Side-chain chemistry in a minibinder against a YlxR domain-containing protein

A mostly helical patch on the YlxR domain-containing protein of an unclassified Candidatus Arthromitus mixes greasy side chains with amides, hydroxyls and charges. A binder must cover the hydrophobic surface without stranding the polar groups away from water. All structures here were modelled, and whether a mutation strengthened, weakened or maintained binding was decided by computation, not measurement.

Target sequence: MKAKGILIRKCIGCNERKNKNELIRICRTTSNSVEIDLTYKMEGRGAYICNNNLTCLNDSIKFNKISRALKVEIPSEIVTELQKRIDKF

Starting 94-residue minibinder: SEEEKRELKREAWLLAAHLANKYIGGGKGSKRDRRLVGEIVDAVSAFAMGEVSSSEALRRLRRIKRKVKKNGYKEVLKTIEEIIKIVEKIKALQ

The two are predicted to dock like this:
Amino acid sequence: MKAKGILIRKCIGCNERKNKNELIRICRTTSNSVEIDLTYKMEGRGAYICNNNLTCLNDSIKFNKISRALKVEIPSEIVTELQKRIDKF
Amino acid sequence: SEEEKRELKREAWLLAAHLANKYIGGGKGSKRDRRLVGEIVDAVSAFAMGEVSSSEALRRLRRIKRKVKKNGYKEVLKTIEEIIKIVEKIKALQ
């Protein structure tokens, strides 16, 4: 395992630093597809959002934070999948 | 039932979120359209998270709808009307 600092990422919604296991990773792969990375090891540019806070997802969508972080449009099915994983209302 | 209301809230939120992904994320529409879409997201999210009542959410959504009717895209109008119907259904279940 890498040093503890390597396990820390910033949530793009709330800007708080958290352990990777408190976050969902959204990855733009080397083939330019957008996927939810459950392994945290997929190659490509990543963005991280709190895995239990609908406010972080809401702010990320409202302010286009995911698309800006990944420099690619986010498919609608990824938005749906993020909602399912973050909060079951 | 509580589960029925929960599923309706999820449906309303997803409608708003998908609209925002298209207009704000995808750059569709005017700057005003994107701002109005953001207002829809705010109203629905506040309701879904229990921060405002269904009555207050409806007041906000209806105010936004009037703005959309004047200058908004047909898709945005159709979507906010659908969201309003869902919130009205939730209110009727309370």

On binder helix 1, Trp13 lay against target Leu54, Leu57, Ile61, Gln83 and Phe89, while His18 hydrogen-bonded to target Thr80. On helix 2, Asp42 formed a salt bridge with target Lys62. Each design mutated the best binder so far, called the parent, and was compared with it.

Design 1 combined p.Lys9Arg, p.Trp13Phe and p.Ala48Ile and was predicted to bind far worse. No reliable complex emerged. The smaller ring may have underfilled the tryptophan's site, or isoleucine may have crowded target Phe89, where the alanine had rested.

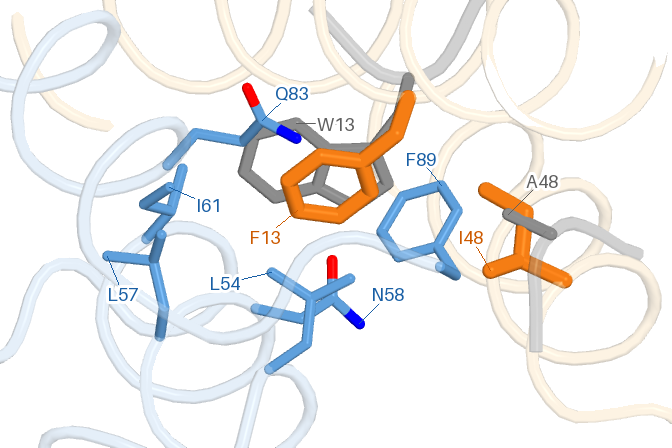
Binder mutations p.Trp13Phe and p.Ala48Ile are shown near target Leu54, Ile61 and Phe89, with old side chains gray, new ones orange and target residues blue. In every panel, a dashed line is a polar contact in that particular model; the description keeps to bonds found in a majority of the models.

Design 2, with p.Val41Ile, p.Asp42Leu and p.Ala48Glu on helix 2, was expected to reduce affinity sharply. Its placement was uncertain, but leucine could not keep the salt bridge to target Lys62, and glutamate would bring a charge beside hydrophobic target Phe89.

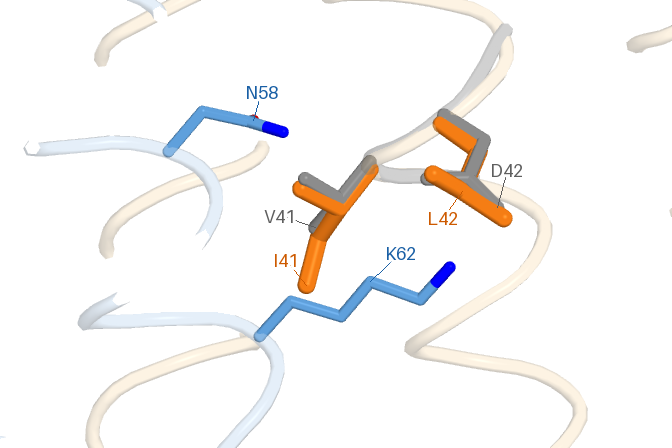
Mutations p.Asp42Leu and p.Val41Ile are overlaid on the parent's pose near target Asn58 and Lys62.

In design 3, p.Gly25Asn and p.Asp42Gln gave much weaker predicted binding and no dependable pose. Binder Gly25 had only grazed target Asn64, Ser67 and Glu73. Glutamine kept position 42 polar but removed the charge facing target Lys62, which may have mattered, as may the loss of glycine's flexibility.

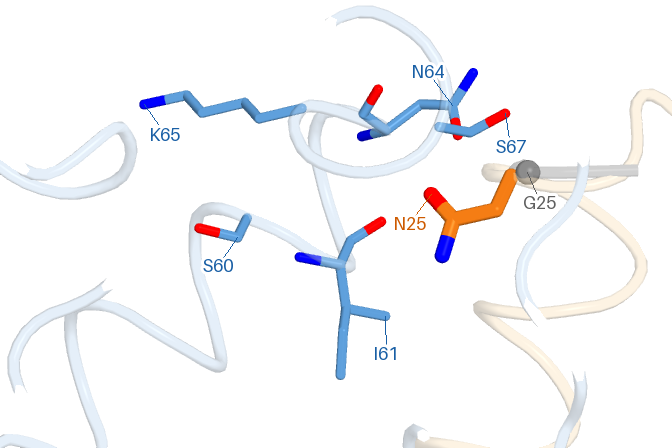
Mutation p.Gly25Asn is overlaid on the parent's pose near target Asn64 and Ser67.

Design 4 paired p.Leu14Ser with p.His18Asn and was predicted to bind much worse, with its position unresolved. Both side chains shrank, plausibly withdrawing leucine's packing against target Gln83 and histidine's contacts with target Val79 and Thr80.

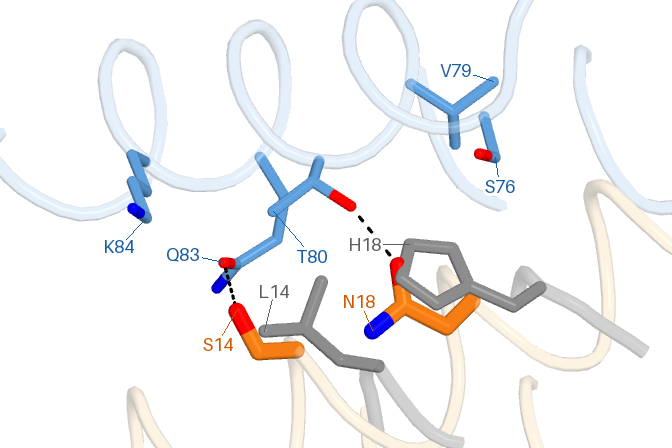
Mutations p.His18Asn and p.Leu14Ser appear with target Val79, Thr80 and Gln83.

For design 5, p.Lys9Glu, p.Leu14Trp and p.Asn21Glu were expected to reduce affinity greatly. No trustworthy structure resulted. Binder Asn21 had hydrogen-bonded to the backbone of target Ile74 and touched target Val79, a setting that may suit a carboxylate poorly.

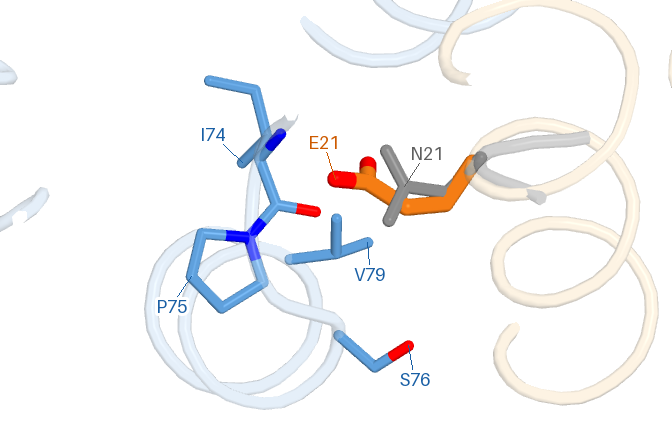
Mutation p.Asn21Glu is superimposed on the parent's pose near target Ile74 and Val79.

Design 6 carried p.Asn21His, p.Val41Thr and p.Asp42Tyr, and predicted binding fell steeply. Its contacts could not be assigned. Rings replaced the partners of both the target Ile74 backbone and target Lys62, and either exchange could have been costly.

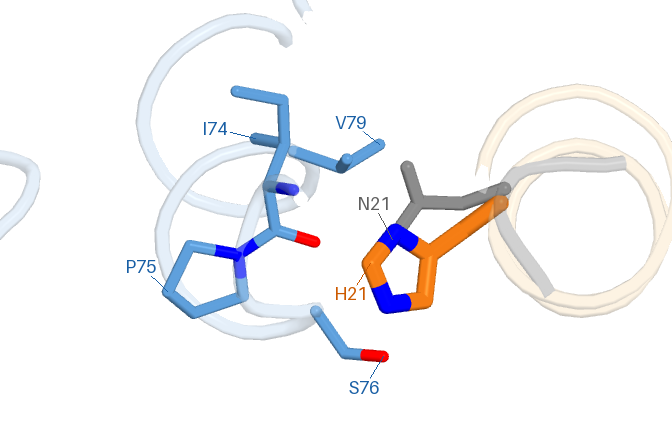
Mutation p.Asn21His is superimposed on the parent's pose near target Ile74 and Val79.

Design 7 carried p.Asn21Val and p.Val41Leu and was predicted to bind far better. Binder Val21 gave up the backbone hydrogen bond but still touched target Val79. Where Val41 had merely brushed target Asn58, the longer leucine packed against target Asn58, Ile61 and Lys62. Binder Trp13 also reached target Val79, while binder His18 shifted from that residue to target Ser76. Added hydrophobic contact probably outweighed the lost bond, although neither mutation was tested alone. This design became the parent.

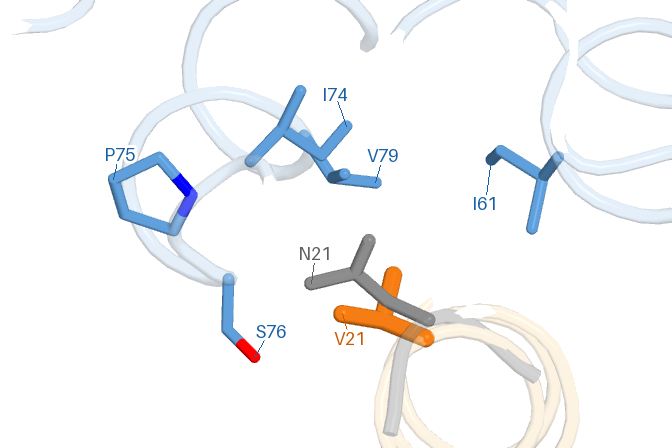
Mutation p.Asn21Val appears with target Ile61, Ile74 and Val79.

With p.Leu14Ile and p.Ala20Val, design 8 was predicted to bind worse. Isoleucine retained leucine's contacts with target Thr80 and Gln83, valine packed against target Ile61, and binder Trp13 gained a hydrogen bond to target Asn58. Binder Leu41 lost contact with target Lys62, but the contacts did not clearly explain the decline.

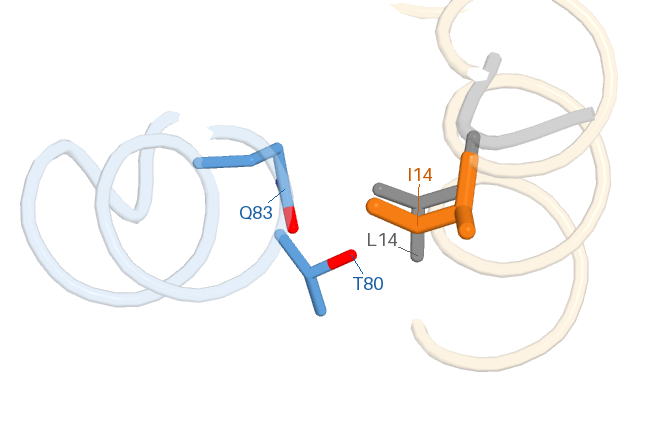
Mutation p.Leu14Ile appears with target Thr80 and Gln83.

Design 9 introduced p.Ala17Leu, p.His18Arg and p.Gly25Thr, which were expected to reduce affinity severely and left no credible pose. Binder Ala17 had lightly touched target Ile61 and Val79, perhaps without room for leucine. Arginine may also have failed to reproduce histidine's bond to target Thr80.

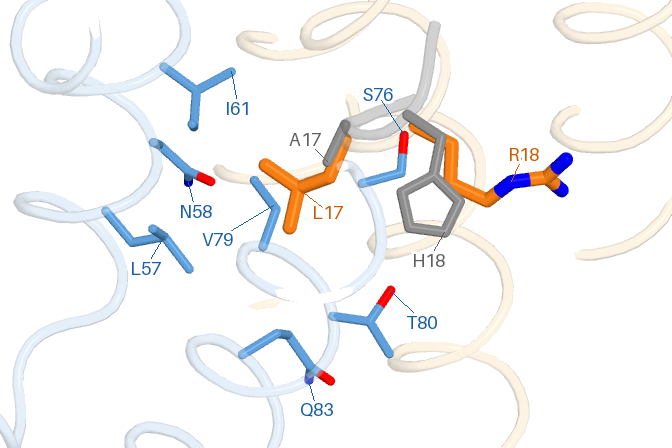
Mutations p.Ala17Leu and p.His18Arg appear with target Ile61, Val79 and Thr80.

Design 10, bearing p.Trp13Met and p.Gly25His, was predicted to bind far worse and could not be placed reliably. Although hydrophobic, a flexible methionine probably could not cover the broad surface that tryptophan had spanned between target Ile61 and Phe89.

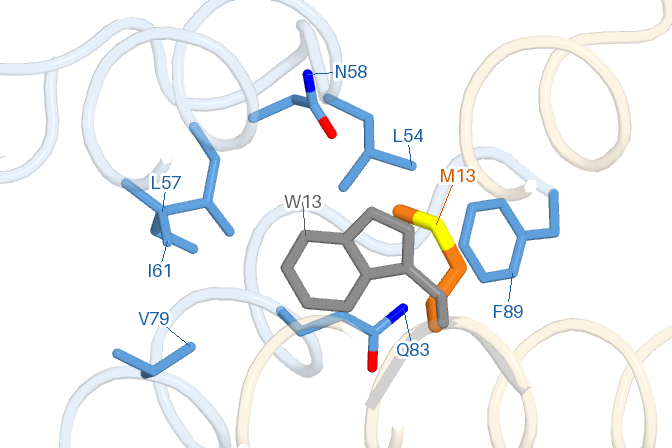
Mutation p.Trp13Met is overlaid on the parent's pose among target Leu54, Leu57, Ile61 and Phe89.

In design 11, p.Lys9Met and p.Ala17Lys brought a large loss of predicted affinity and an uncertain complex. Binder Lys9 had only skimmed target Phe89. Lysine at position 17 may have forced both bulk and charge against target Ile61 and Val79.

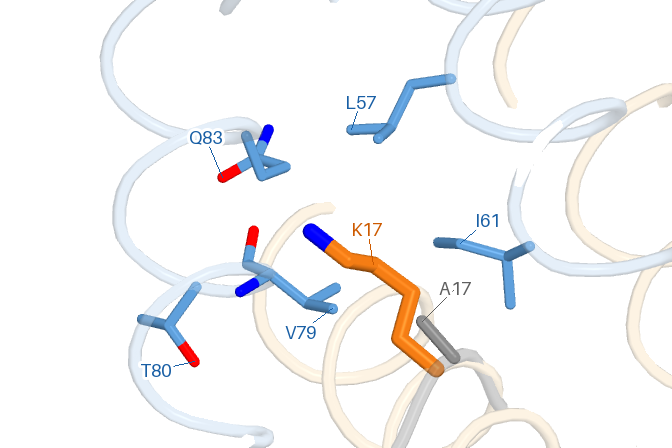
Mutation p.Ala17Lys is overlaid on the parent's pose near target Ile61 and Val79.

Design 12 combined p.Leu14Met, p.Ala48Leu and p.Met49Tyr and was predicted to bind much worse. Positions 14 and 48 kept their partners. Tyrosine preserved methionine's contact with target Leu54, hydrogen-bonded to that residue's backbone and reached target Thr55. These contacts left the loss unexplained, a reminder that a busier interface need not be a better one.

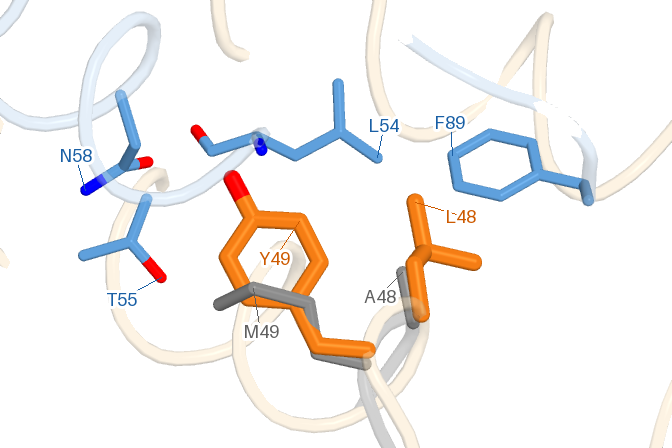
Mutations p.Met49Tyr and p.Ala48Leu appear with target Leu54, Thr55 and Phe89.

Design 13 combined p.Ala16Gly, p.Ser45His and p.Ile80Val and was expected to enhance affinity. On helix 2, Ser45 had hydrogen-bonded to target Asn58. Histidine instead bonded to target Thr55 and packed against target Leu54, Thr55 and Asn58, suggesting that a polar ring suited this mixed surface. Binder Trp13 traded target Val79 for Asn58, and binder Leu41 lost target Ile61. Binder positions 16 (helix 1) and 80 (helix 4) made no persistent target contact but may have contributed indirectly. All three mutations passed into the new parent.

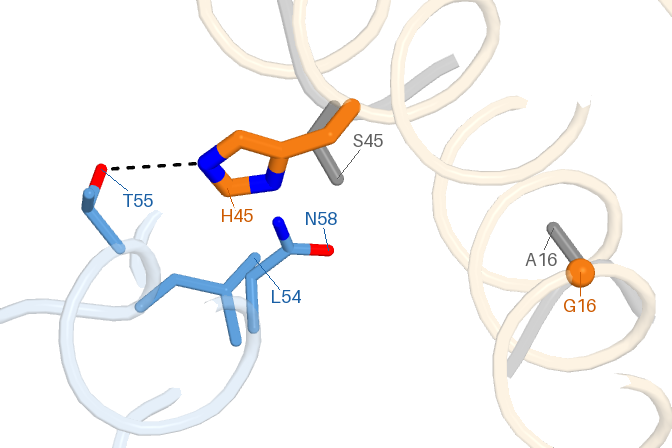
Mutations p.Ser45His and p.Ala16Gly appear with target Leu54, Thr55 and Asn58.

In design 14, p.Leu14Val, p.Val21Ile and p.His45Phe left predicted binding about unchanged. Valine largely withdrew from target Thr80 and Gln83, while isoleucine packed against target Glu73 and Ile74. Phenylalanine kept histidine's packing and added target Phe89, but lost the hydrogen bond. Binder Arg10 also lost a salt bridge to target Asp87 and approached the like-charged target Lys84. Gains and losses seemingly cancelled, and the parent was retained.

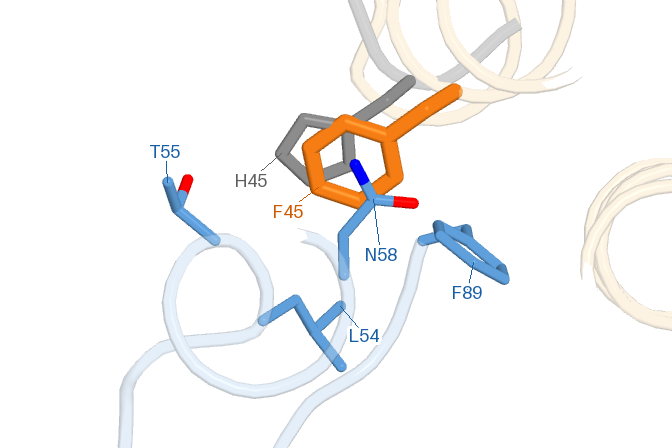
Mutation p.His45Phe appears with target Leu54, Thr55, Asn58 and Phe89.

Design 15, with p.Leu41Asp and p.His45Lys, was predicted to bind far worse and yielded no convincing complex. Both old side chains had packed against target Asn58, and their charged replacements would probably be costly to strip of water.

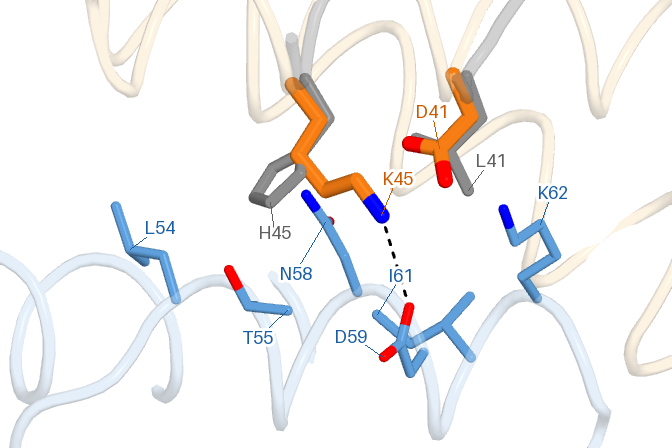
Mutations p.His45Lys and p.Leu41Asp appear with target Thr55, Asn58 and Lys62.

For design 16, p.Gly26Asn and p.Leu41Ile were expected to reduce affinity. Asparagine packed against target Glu73, which glycine had scarcely reached. Isoleucine kept target Lys62 but lost target Asn58, suggesting that side-chain shape mattered at position 41.

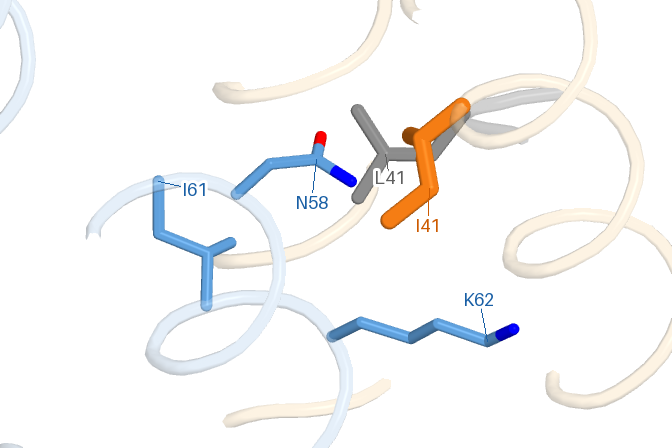
Mutation p.Leu41Ile appears with target Asn58, Ile61 and Lys62.

Design 17 introduced p.Leu14Tyr, p.His18Glu and p.Asp42Leu, and expected affinity dropped sharply. Its pose was unreliable. It lacked the charge that had paired with target Lys62, and glutamate may have been a poor substitute for the ring lying against target Ser76 and Val79.

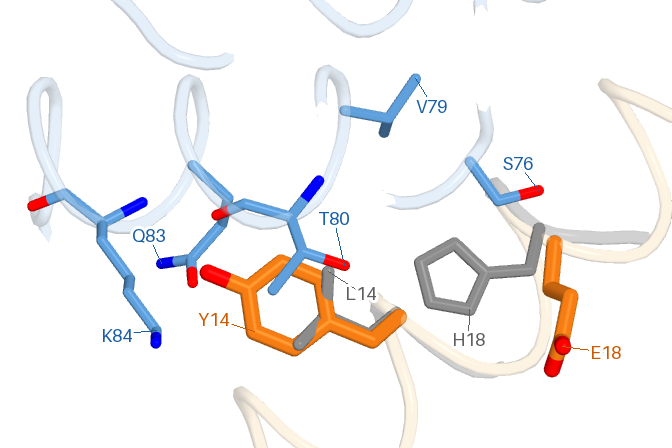
Mutations p.Leu14Tyr and p.His18Glu are overlaid on the parent's pose near target Val79, Thr80 and Gln83.

Design 18 paired p.Leu14Phe with p.Leu41Tyr and was predicted to bind much worse, with no well-defined complex. Rigid rings may have fitted poorly where one leucine had met target Thr80 and Gln83 and the other target Asn58 and Lys62.

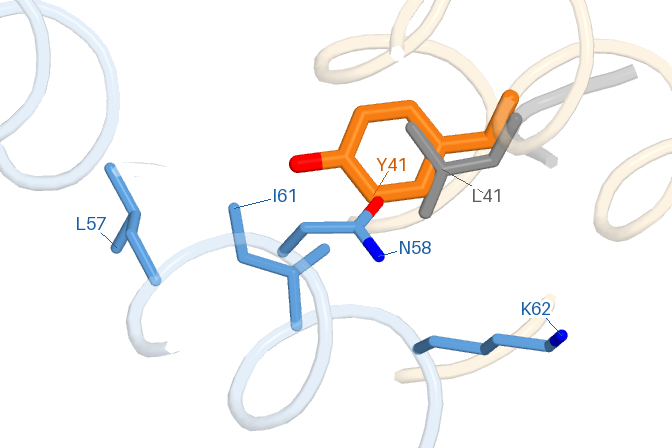
Mutation p.Leu41Tyr appears with target Asn58, Ile61 and Lys62.

The best overall was design 13, predicted to bind far better than the start. It carried p.Ala16Gly, p.Asn21Val, p.Val41Leu, p.Ser45His and p.Ile80Val.

Final sequence: SEEEKRELKREAWLLGAHLAVKYIGGGKGSKRDRRLVGEILDAVHAFAMGEVSSSEALRRLRRIKRKVKKNGYKEVLKTVEEIIKIVEKIKALQ

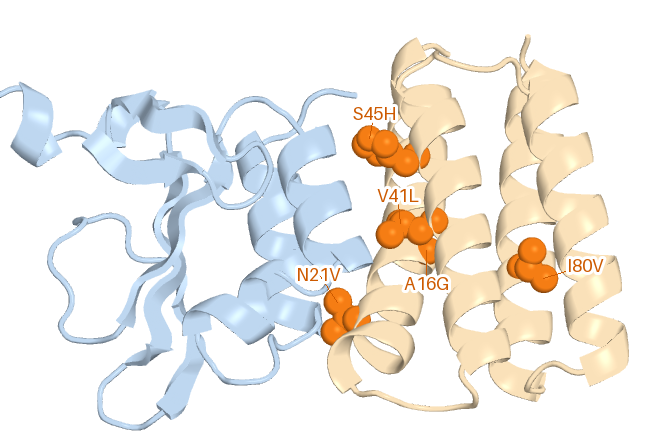
The final complex is shown with the target pale blue, the binder pale orange and side chains that differ from the start as orange spheres.

Because mutations always came in groups, preferences at single positions remain inferences. On binder helix 1, the predictions favored a broad aromatic Trp13 over target Leu54, Leu57 and Phe89, an aliphatic Leu14, and a hydrogen-bonding His18 facing target Thr80. Position 21 suited valine or isoleucine, and the unmutated Arg10 paired with target Asp87. On helix 2, they favored Leu41 against target Asn58 and Lys62, a negative Asp42 beside that lysine, and a ring at position 45, where histidine could also bond to target Thr55. They argued against shrinking binder Trp13, replacing His18, neutralizing Asp42, adding charge at positions 41 and 45, putting aromatics at 14 or 41, and enlarging Ala17, Gly25 or Ala48.